The target is a DUF4326 domain-containing protein.

Target sequence: MDKFREKKTPIVNVKVANIRPNYDNLKEWIKDPNNVYIGRRGVVFVTEINPETGMIGKKRFPAYDSIWANPFKIGKDGDREEVLRKYKEYITIRLDREPQLLKELAKLKGKNLGCWCYPDPCHGDILKEIMITKL

Starting antibody Fv, numbered sequentially along each chain: VH: EVQLQQSGVELVRAGSSVKMSCKASGYTFTKFNMNWVKQRPGQGLEWIGYNNPYDGSTAYNEKFKGKTTLTVDKSSSTAYMQLRSLTSEDSAVYFCARNFGKGKFINLDYWGQGTTLTVSS VL: DIQMTQIPSSLSASLGDRVSISCRASQDIGIQLNWYQQKPDGTIKLLIYFANNLDSGVPSRFSGSGSGTDYSLTISNLEQEDIATYFCQQYDGNVVTFGGGTKLEIK

The predicted pose of the binder on its target:
């Protein structure tokens, strides 16, 4: 049904060196509506002061996993190829059972997908493949 | 509506065999692995294994190899479990359950009502 | 084999209570954990898959949490129909393993 060229959905390595000067850091990169972070919570710690107690703590940024995060880890869950195979099976199961997640997948079309692994193969490549087959 | 209808209560003698059934309806039978689970009175659940009705392949929990045979009949959308050389330890309720997982994922969304097996000496 | 330790084995609570059931794996199983409900008539249904994903038709008062080795099922605003035995189940590795179950009664 898709007679037209799809907009590109590039994978972007969101290390500071790769996103400057347009963005100072990942926190600013995520604010752009054309950018979608697809990784896990908390690659840096930020200092936070509890406004009720005044206690100083550290808090991970991003605060939460992306809904697209890969829950499988290289080493623990196999090599890169096996981890990506597990992710594909996992996300396919979720997309088949969760209609709202399929709607969220459609929102990724034409967006920059931010992760830490590019140019190595990553779960972003799986998401791009699945957009073609599920949408 | 997905349904798994299991065969009725079995009362059998020790040393014999029994074959129980699980008839599936409301979905494409060959697209989902059929799992079997044992529950003895007052005890938890033990996974027995599965049959892939698409190609007939099986996987068994090592504890049940030699005790059980899992088969399917595609034309009737029915899965079967045969238990052999029955002892009192085989007295239990046996469930069939559909796996919606892919690959090695086991996620059992629909369960039959269970078949009660009582083995008499 | 991965051992699943489920606590408590039984509990009694009042309508409207919040209860939590614990499940601990003998090794890191990540998100590969499901929760099931077995009603008093023996019927079993899936509540939660991938540790925290509520299956279709399950009331939102059920929730799952945890990762690694420690997992919880929480029922908020307990209702009469929640009388059941609850099981966790893992599938990481070569064999599927269930927790010992938690029998929930309403006093």
């Amino acid at each position: 049904m898709d007679k037209f060229r799809e907009k590109k959905t590039p994978i972007v390595n969101v290390k500071v060196a790769n996103i400057r000067p347009n963005y100072d850091n990942l926190k600013e990169w995520i604010k752009d509506p054309n950018n979608v972070y697809i990784g896990r919570r908390g690659v840096v710690f930020v200092t936070e002061i509890n406004p009720e107690t005044g206690m100083i703590g550290k808090k991970r940024f991003p605060a939460y996993d992306s809904i697209w995060a890969n829950p499988f880890k290289i080493g623990k869950d196999g090599d890169r190829e096996e981890v990506l195979r597990k992710y594909k099976e996992y996300i396919t199961i979720r997309l088949d059972r969760e209609p709202q997640l399929l709607k969220e997948l459609a929102k990724l079309k034409g967006k920059n997908l931010g992760c830490w692994c590019y140019p190595d193969p990553c779960h972003g490549d799986i998401l791009k493949e699945i957009m073609i087959t599920k949408l | 509506e997905v349904q798994l209808q299991q065969s009725g209560v079995e009362l059998v003698r020790a040393g014999s065999s029994v074959k129980m059934s699980c008839k599936a309806s409301g979905y494409t039978f060959t697209k989902f692995n059929m799992n079997w689970v044992k529950q003895r009175p007052g005890q938890g659940l033990e996974w027995i294994g599965y049959n892939n009705p698409y190609d007939g392949s099986t996987a068994y929990n090592e504890k049940f190899k030699g005790k059980t045979t899992l088969t399917v009949d595609k034309s009737s959308s029915t899965a079967y479990m045969q238990l052999r050389s029955l002892t009192s330890e085989d007295s239990a309720v046996y469930f069939c359950a559909r796996n919606f997982g892919k690959g090695k994922f086991i996620n059992l969304d629909y369960w039959g009502q269970g078949t009660t097996l009582t083995v008499s000496s | 084999d991965i051992q699943m330790t489920q606590i408590p084995s039984s509990l009694s609570a009042s309508l409207g209570d919040r209860v939590s059931i614990s499940c601990r794996a003998s090794q890191d199983i990540g998100i590969q954990l499901n929760w099931y409900q077995q009603k008093p008539d023996g019927t079993i249904k899936l509540l939660i898959y991938f540790a925290n994903n509520l299956d279709s038709g399950v009331p939102s008062r059920f929730s799952g949490s945890g990762s690694g080795t420690d997992y919880s099922l929480t029922i908020s605003n307990l209702e009469q129909e929640d009388i059941a035995t609850y099981f966790c189940q893992q599938y990481d590795g070569n064999v599927v393993t269930f927790g010992g179950g938690t029998k929930l009664e309403i006093k």

All structures and binding outcomes here are computed predictions, not measurements.

## Candidate 1: VH K104F

VH K104, in CDR-H3, only grazes target E89. Does K104F increase predicted binding, decrease it, or leave it unchanged?

It decreases it sharply, and the starting design stays. The candidate has no reliable pose, and such a faint original contact does not explain the loss.

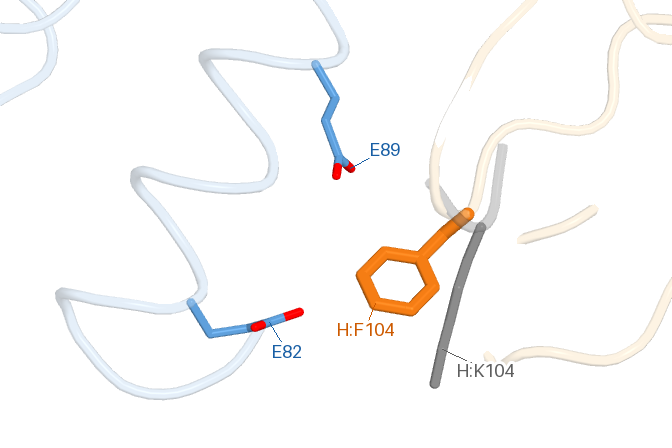
VH K104F laid onto the earlier pose near target E82 and E89, with the old side chain gray, the new one orange and target residues blue. Here and below, any dashes link polar atoms that lie close in one sampled model; the text counts only contacts that most of the models share.

## Candidate 2: VH F100S

VH F100, in CDR-H3, rests against target I93 and R97. Should we expect F100S to boost binding?

No, expect a steep decline, so F100 stays. The complex cannot be modelled with confidence. Small, polar serine probably cannot cover the isoleucine and the arginine's stem as the ring does.

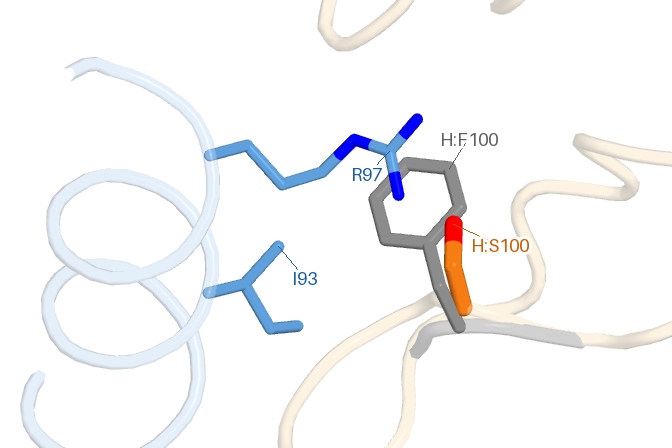
VH F100S laid onto the earlier pose, with target I93 and R97.

## Candidate 3: VH F105I

VH F105, in CDR-H3, nestles among target F72, K86, E89, Y90 and I93. Does F105I reduce the binder's predicted hold?

Yes, the modelled hold is reduced, and the mutation is dropped. Isoleucine reaches only target I93, and VH K102 loses touch with target T92. A shorter, branched side chain seems unable to fill the ring's space.

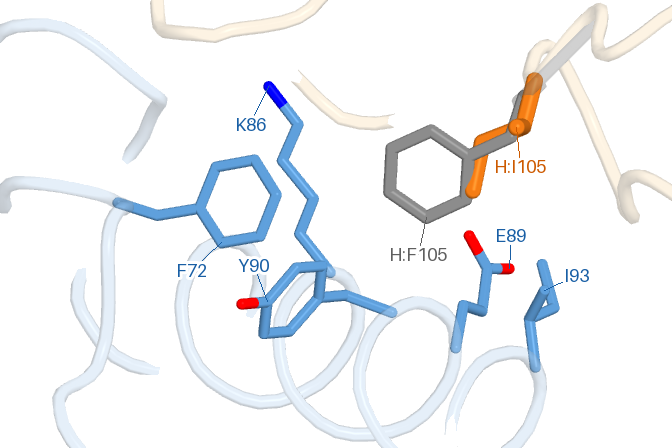
VH F105I among target F72, K86, E89, Y90 and I93.

## Candidate 4: VH G101F

VH G101, in CDR-H3, lightly brushes target I93. Would G101F likely compromise the predicted hold?

Yes, severely, so glycine remains. No dependable pose emerges. There may be no room for a ring here, or the loop may need glycine's flexibility.

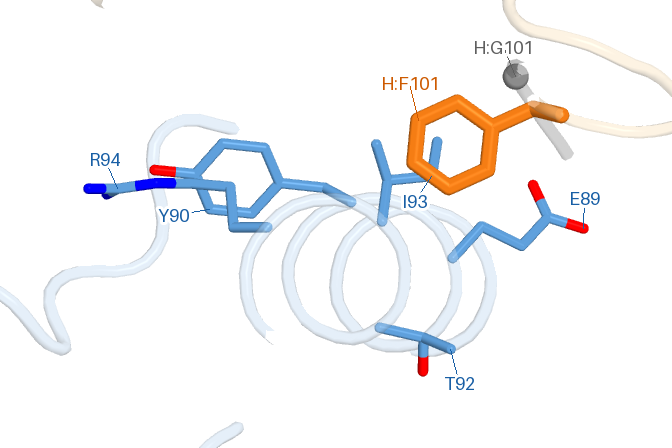
VH G101F laid onto the earlier pose, with target E89, Y90, T92, I93 and R94.

## Candidate 5: VL V96L

VL V96, in CDR-L3, makes no consistent contact with the target. Is predicted binding higher, lower or unchanged with V96L?

It is essentially unchanged, and valine is retained. Leucine makes no lasting contact either, which probably explains the indifference. Elsewhere, VL D92 comes near the similarly charged target D77.

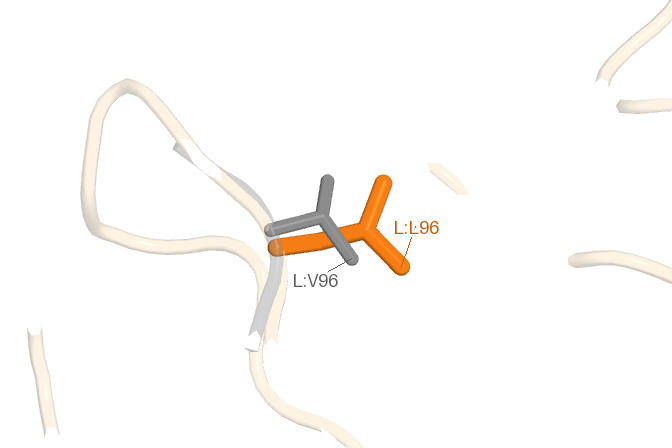
VL V96L, with no target residue close enough to draw.

## Candidate 6: VH F105K

The VH F105 ring lies against target F72, Y90 and I93, as well as K86 and E89. Should we expect F105K to improve binding?

No, a large decline is predicted, and F105 stays. The candidate has no trustworthy pose. Although lysine could pair with target E89, burying a charge in this largely nonpolar patch probably costs more.

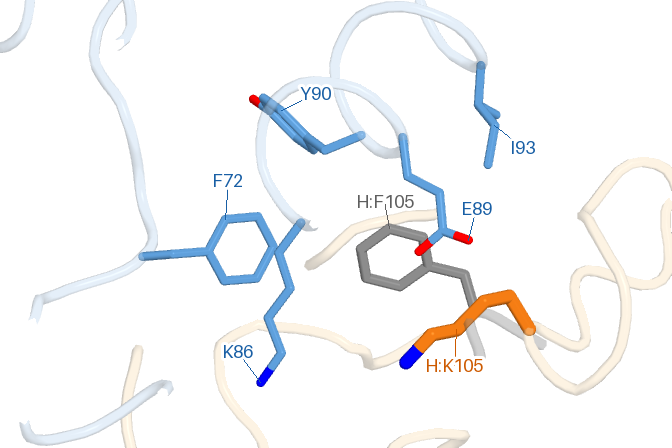
VH F105K with target F72, K86, E89, Y90 and I93.

## Candidate 7: VH K102D

VH K102, in CDR-H3, lies along target E89, T92 and I93 and forms a salt bridge with target D96. Does K102D loosen the predicted hold?

Yes, greatly, so the starting design is still the best design so far. The binder cannot be placed reliably. Aspartate likely meets repulsion from target E89 and D96.

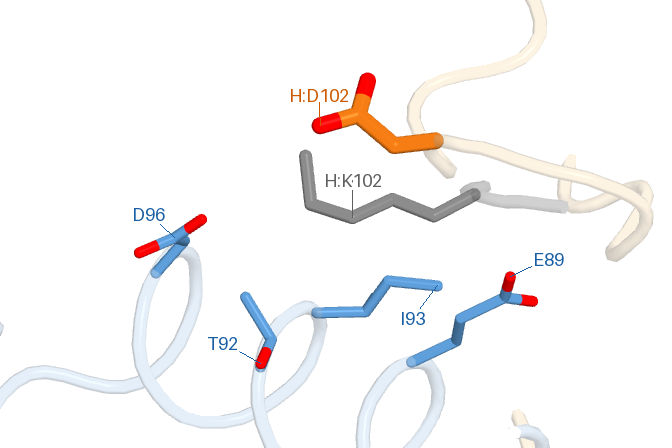
VH K102D with target E89, T92, I93 and D96.

## Candidate 8: VL N53R

VL N53, in CDR-L2, leans on target R94 and hydrogen-bonds to it. Would N53R likely compromise the predicted hold?

No, the modelled hold tightens, and N53R is carried forward. Arginine still lies against target R94 and trades the hydrogen bond for a salt bridge with target E98. That pairing apparently outweighs having two positive charges close together. VL D92 also approaches target D77.

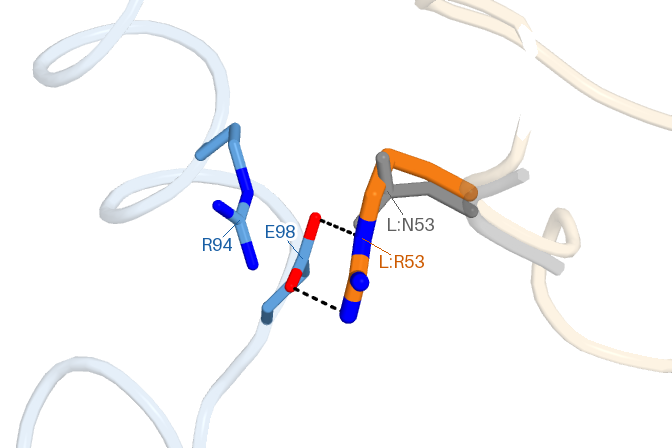
VL N53R with target R94 and E98.

## Candidate 9: VH F100L

In the best design so far, VH F100 still covers target I93 and R97. Does F100L raise predicted binding, lower it, or make no difference?

It lowers it steeply and is set aside. No convincing pose is found. Leucine is nonpolar too, which suggests that the ring's size or flat shape matters.

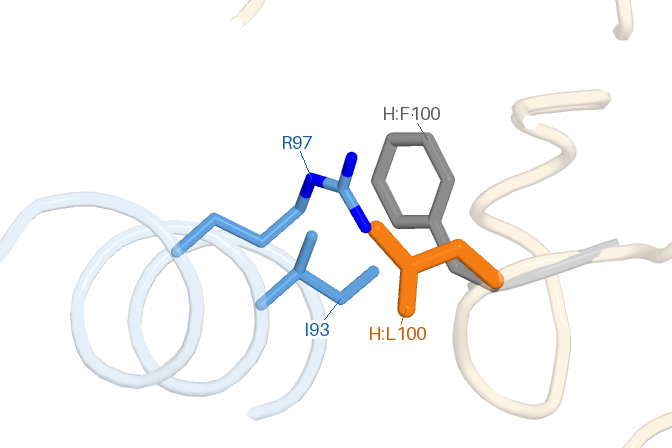
VH F100L laid onto the earlier pose, with target I93 and R97.

## Candidate 10: VH K102L

VH K102 now touches target T92 and I93 and keeps its salt bridge to target D96. Should we expect K102L to boost binding?

Yes, a boost is predicted, and K102L joins VL N53R. Leucine itself has no stable target contact, but VH K104 gains a backbone hydrogen bond to target E89 and settles against target R85 despite their like charges. VL R53 no longer rests on target R94.

The benefit may therefore be indirect, through a reseating of CDR-H3. Since the bridge to target D96 is dispensable, K102D probably suffers from the aspartate it introduces.

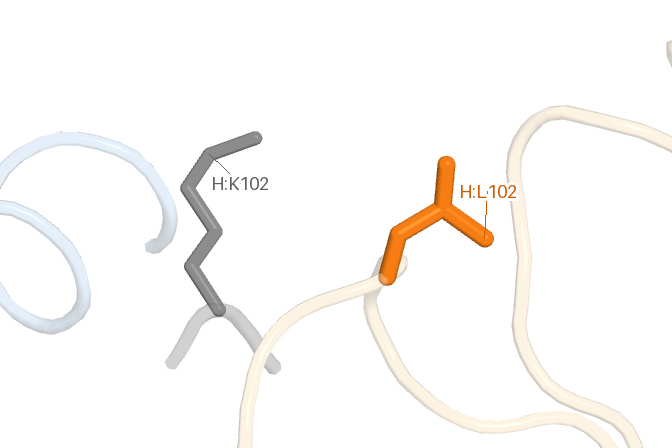
VH K102L, with the old binder laid onto the new pose and no target residue close enough to draw.

## Candidate 11: VH G103R

VH G103, in CDR-H3, just skims target E89. Does G103R reduce the predicted hold?

Yes, it does, and glycine stays. Arginine lies against target E89 but near positive target R85. VH L102 gains contact with target E89, T92 and I93, while VH K104 comes off target R85. VH F105 loses its contact with target K86 and its backbone hydrogen bond to target E89. The loop seems to rearrange at a net cost.

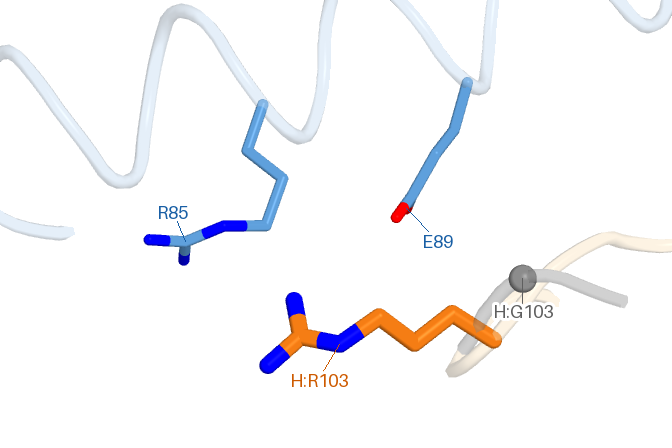
VH G103R with target R85 and E89.

## Candidate 12: VH F100L with L102 present

With VH L102 nearby, VH F100 continues to contact target I93 and R97. Would F100L likely compromise the predicted hold in this setting?

Yes, badly again, so F100 is kept. This time leucine is modelled touching both residues. However, VH D109 no longer rests against target R97, and VL D92 loses a salt bridge to target K86 while leaving target D77. New contacts of VL Y49 with target I93 and VL R53 with target R94 do not compensate. The ring may help position the surrounding interface.

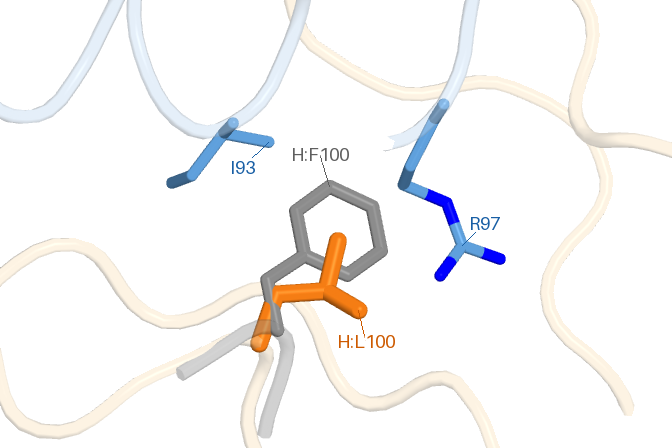
VH F100L with target I93 and R97.

## Candidate 13: VL Q32E

VL Q32, in CDR-L1, sits against target F72. Is predicted binding increased, decreased or unchanged by Q32E?

It is greatly decreased, and glutamine remains. The pose shifts, leaving glutamate in faint contact with target R60, and VH K104 loses target R85 and E89. The two side chains are similar in size, so a charge beside the target's aromatic ring is the likely trouble.

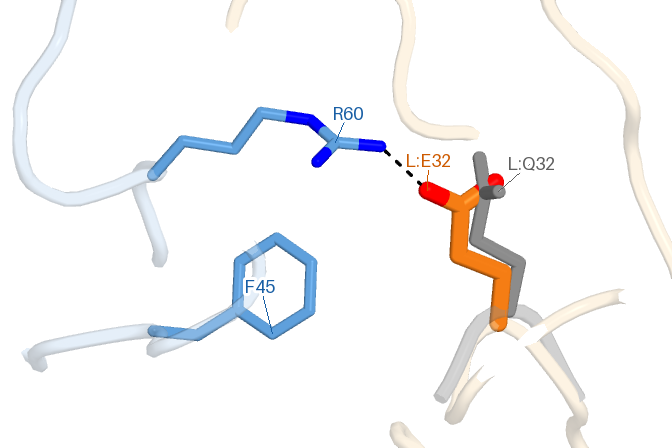
VL Q32E near target F45 and R60, with the old binder laid onto the new pose.

## Candidate 14: VL I31M

VL I31, in CDR-L1, fits against target P71, F72 and Y90. Should we expect I31M to improve binding?

No, expect a large drop, so I31 stays. The binding mode becomes uncertain. Long, flexible methionine may fit this patch less snugly than compact, branched isoleucine.

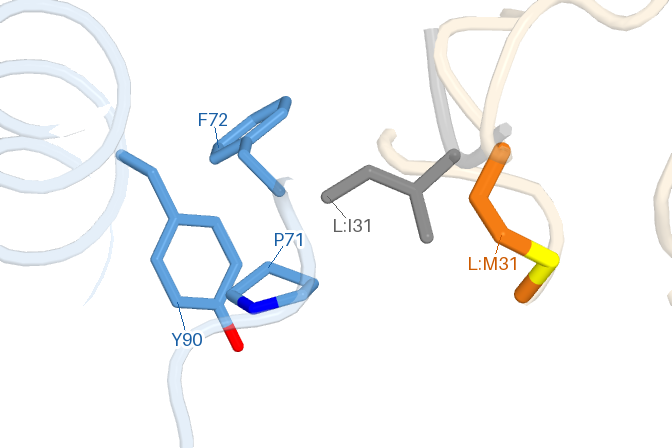
VL I31M laid onto the earlier pose, with target P71, F72 and Y90.

## Candidate 15: VL R53A

VL R53 forms a salt bridge with target E98 and lies near target R94. Does R53A loosen the predicted hold?

Yes, the modelled hold weakens, and arginine is retained. Alanine scarcely reaches either residue, and VH D109 stops resting against target R97. This supports the inference that the salt bridge is worth the nearby repulsion.

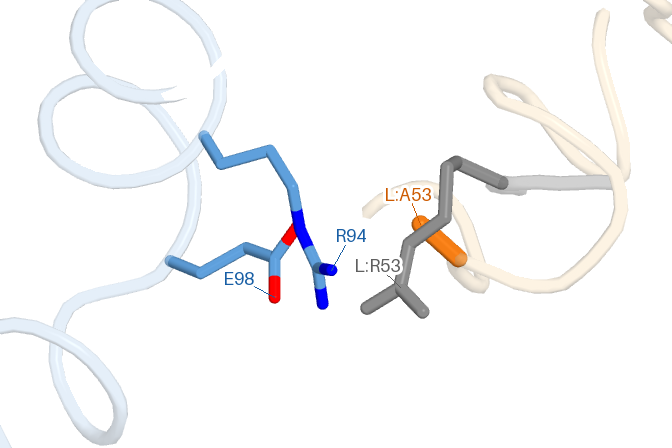
VL R53A with target R94 and E98.

## Candidate 16: VH G103P

VH G103 has only marginal contact with target E89. Would G103P likely compromise the predicted hold?

Yes, heavily, and it is discarded. Proline makes no lasting contact. VH K104 and F105 both lose their backbone hydrogen bonds to target E89, and VH K104 comes off target R85, although VL R53 settles back against target R94. Together with G103R, this suggests that the loop's shape depends on glycine.

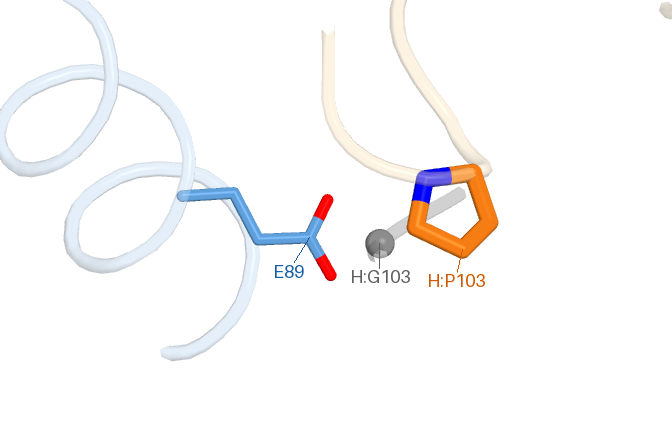
VH G103P with target E89.

## Candidate 17: VH K104P

VH K104 lies against target R85 and makes a backbone hydrogen bond to target E89. Does K104P increase predicted binding, decrease it, or leave it unchanged?

It decreases it sharply, so lysine stays. No reliable pose remains. Proline lacks a backbone NH and restricts the chain, which could disrupt that bond. Since phenylalanine also fares poorly here, the flexible, polar side chain may matter too.

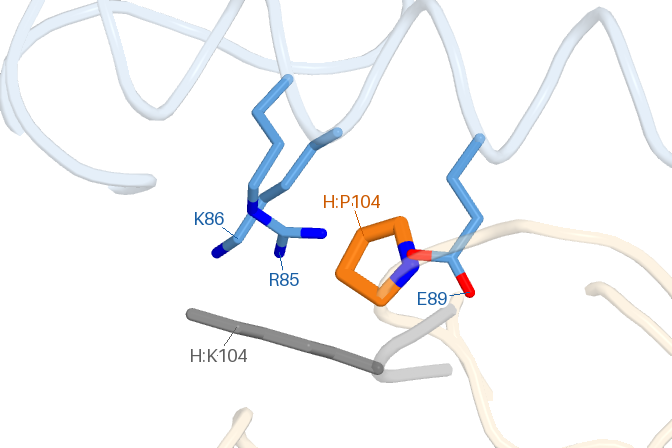
VH K104P laid onto the earlier pose, with target R85, K86 and E89.

## What the predictions favor

The best design overall carries VL N53R and VH K102L. Its predicted binding is far better than that of the starting design, and its interface is modelled with confidence.

Final sequence: VH: EVQLQQSGVELVRAGSSVKMSCKASGYTFTKFNMNWVKQRPGQGLEWIGYNNPYDGSTAYNEKFKGKTTLTVDKSSSTAYMQLRSLTSEDSAVYFCARNFGLGKFINLDYWGQGTTLTVSS VL: DIQMTQIPSSLSASLGDRVSISCRASQDIGIQLNWYQQKPDGTIKLLIYFANRLDSGVPSRFSGSGSGTDYSLTISNLEQEDIATYFCQQYDGNVVTFGGGTKLEIK

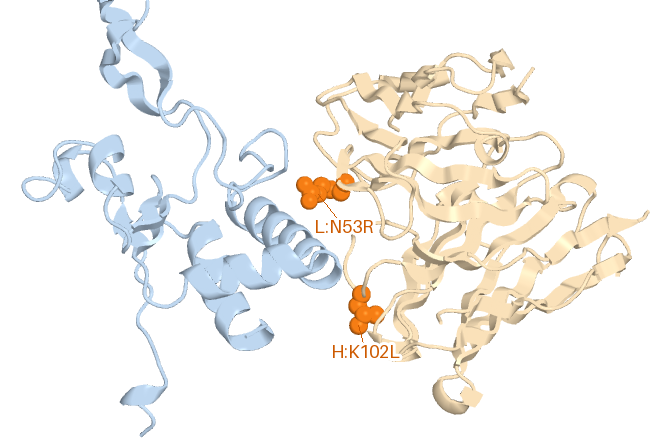
The final complex, with the target pale blue, the binder pale orange and the side chains that differ from the start as orange spheres.

The predictions favor closely fitted nonpolar side chains at the center: phenylalanine at VH 100 over target I93 and R97, phenylalanine at VH 105 among target F72, Y90 and I93, and isoleucine at VL 31 against target P71, F72 and Y90. Neutral glutamine suits VL 32, beside target F72.

Around that center, they favor arginine at VL 53 to reach target E98. The model also pairs VH D109 and VL D55 with target R97, VL D28 with target K76, and VL D92 with target K86. VL F50 covers target Y90, I93 and R94, and VL Y49 hydrogen-bonds to target E98. These additional positions are untested by mutation.

In CDR-H3, the predictions prefer glycine at VH 101 and 103, leucine at VH 102 and lysine at VH 104, a combination modelled with backbone hydrogen bonds to target E89. They disfavor replacing the VH rings with smaller side chains, placing charges against the nonpolar patch, putting an acid near target E89 and D96, adding bulk at the glycines, and introducing proline at VH 103 or 104.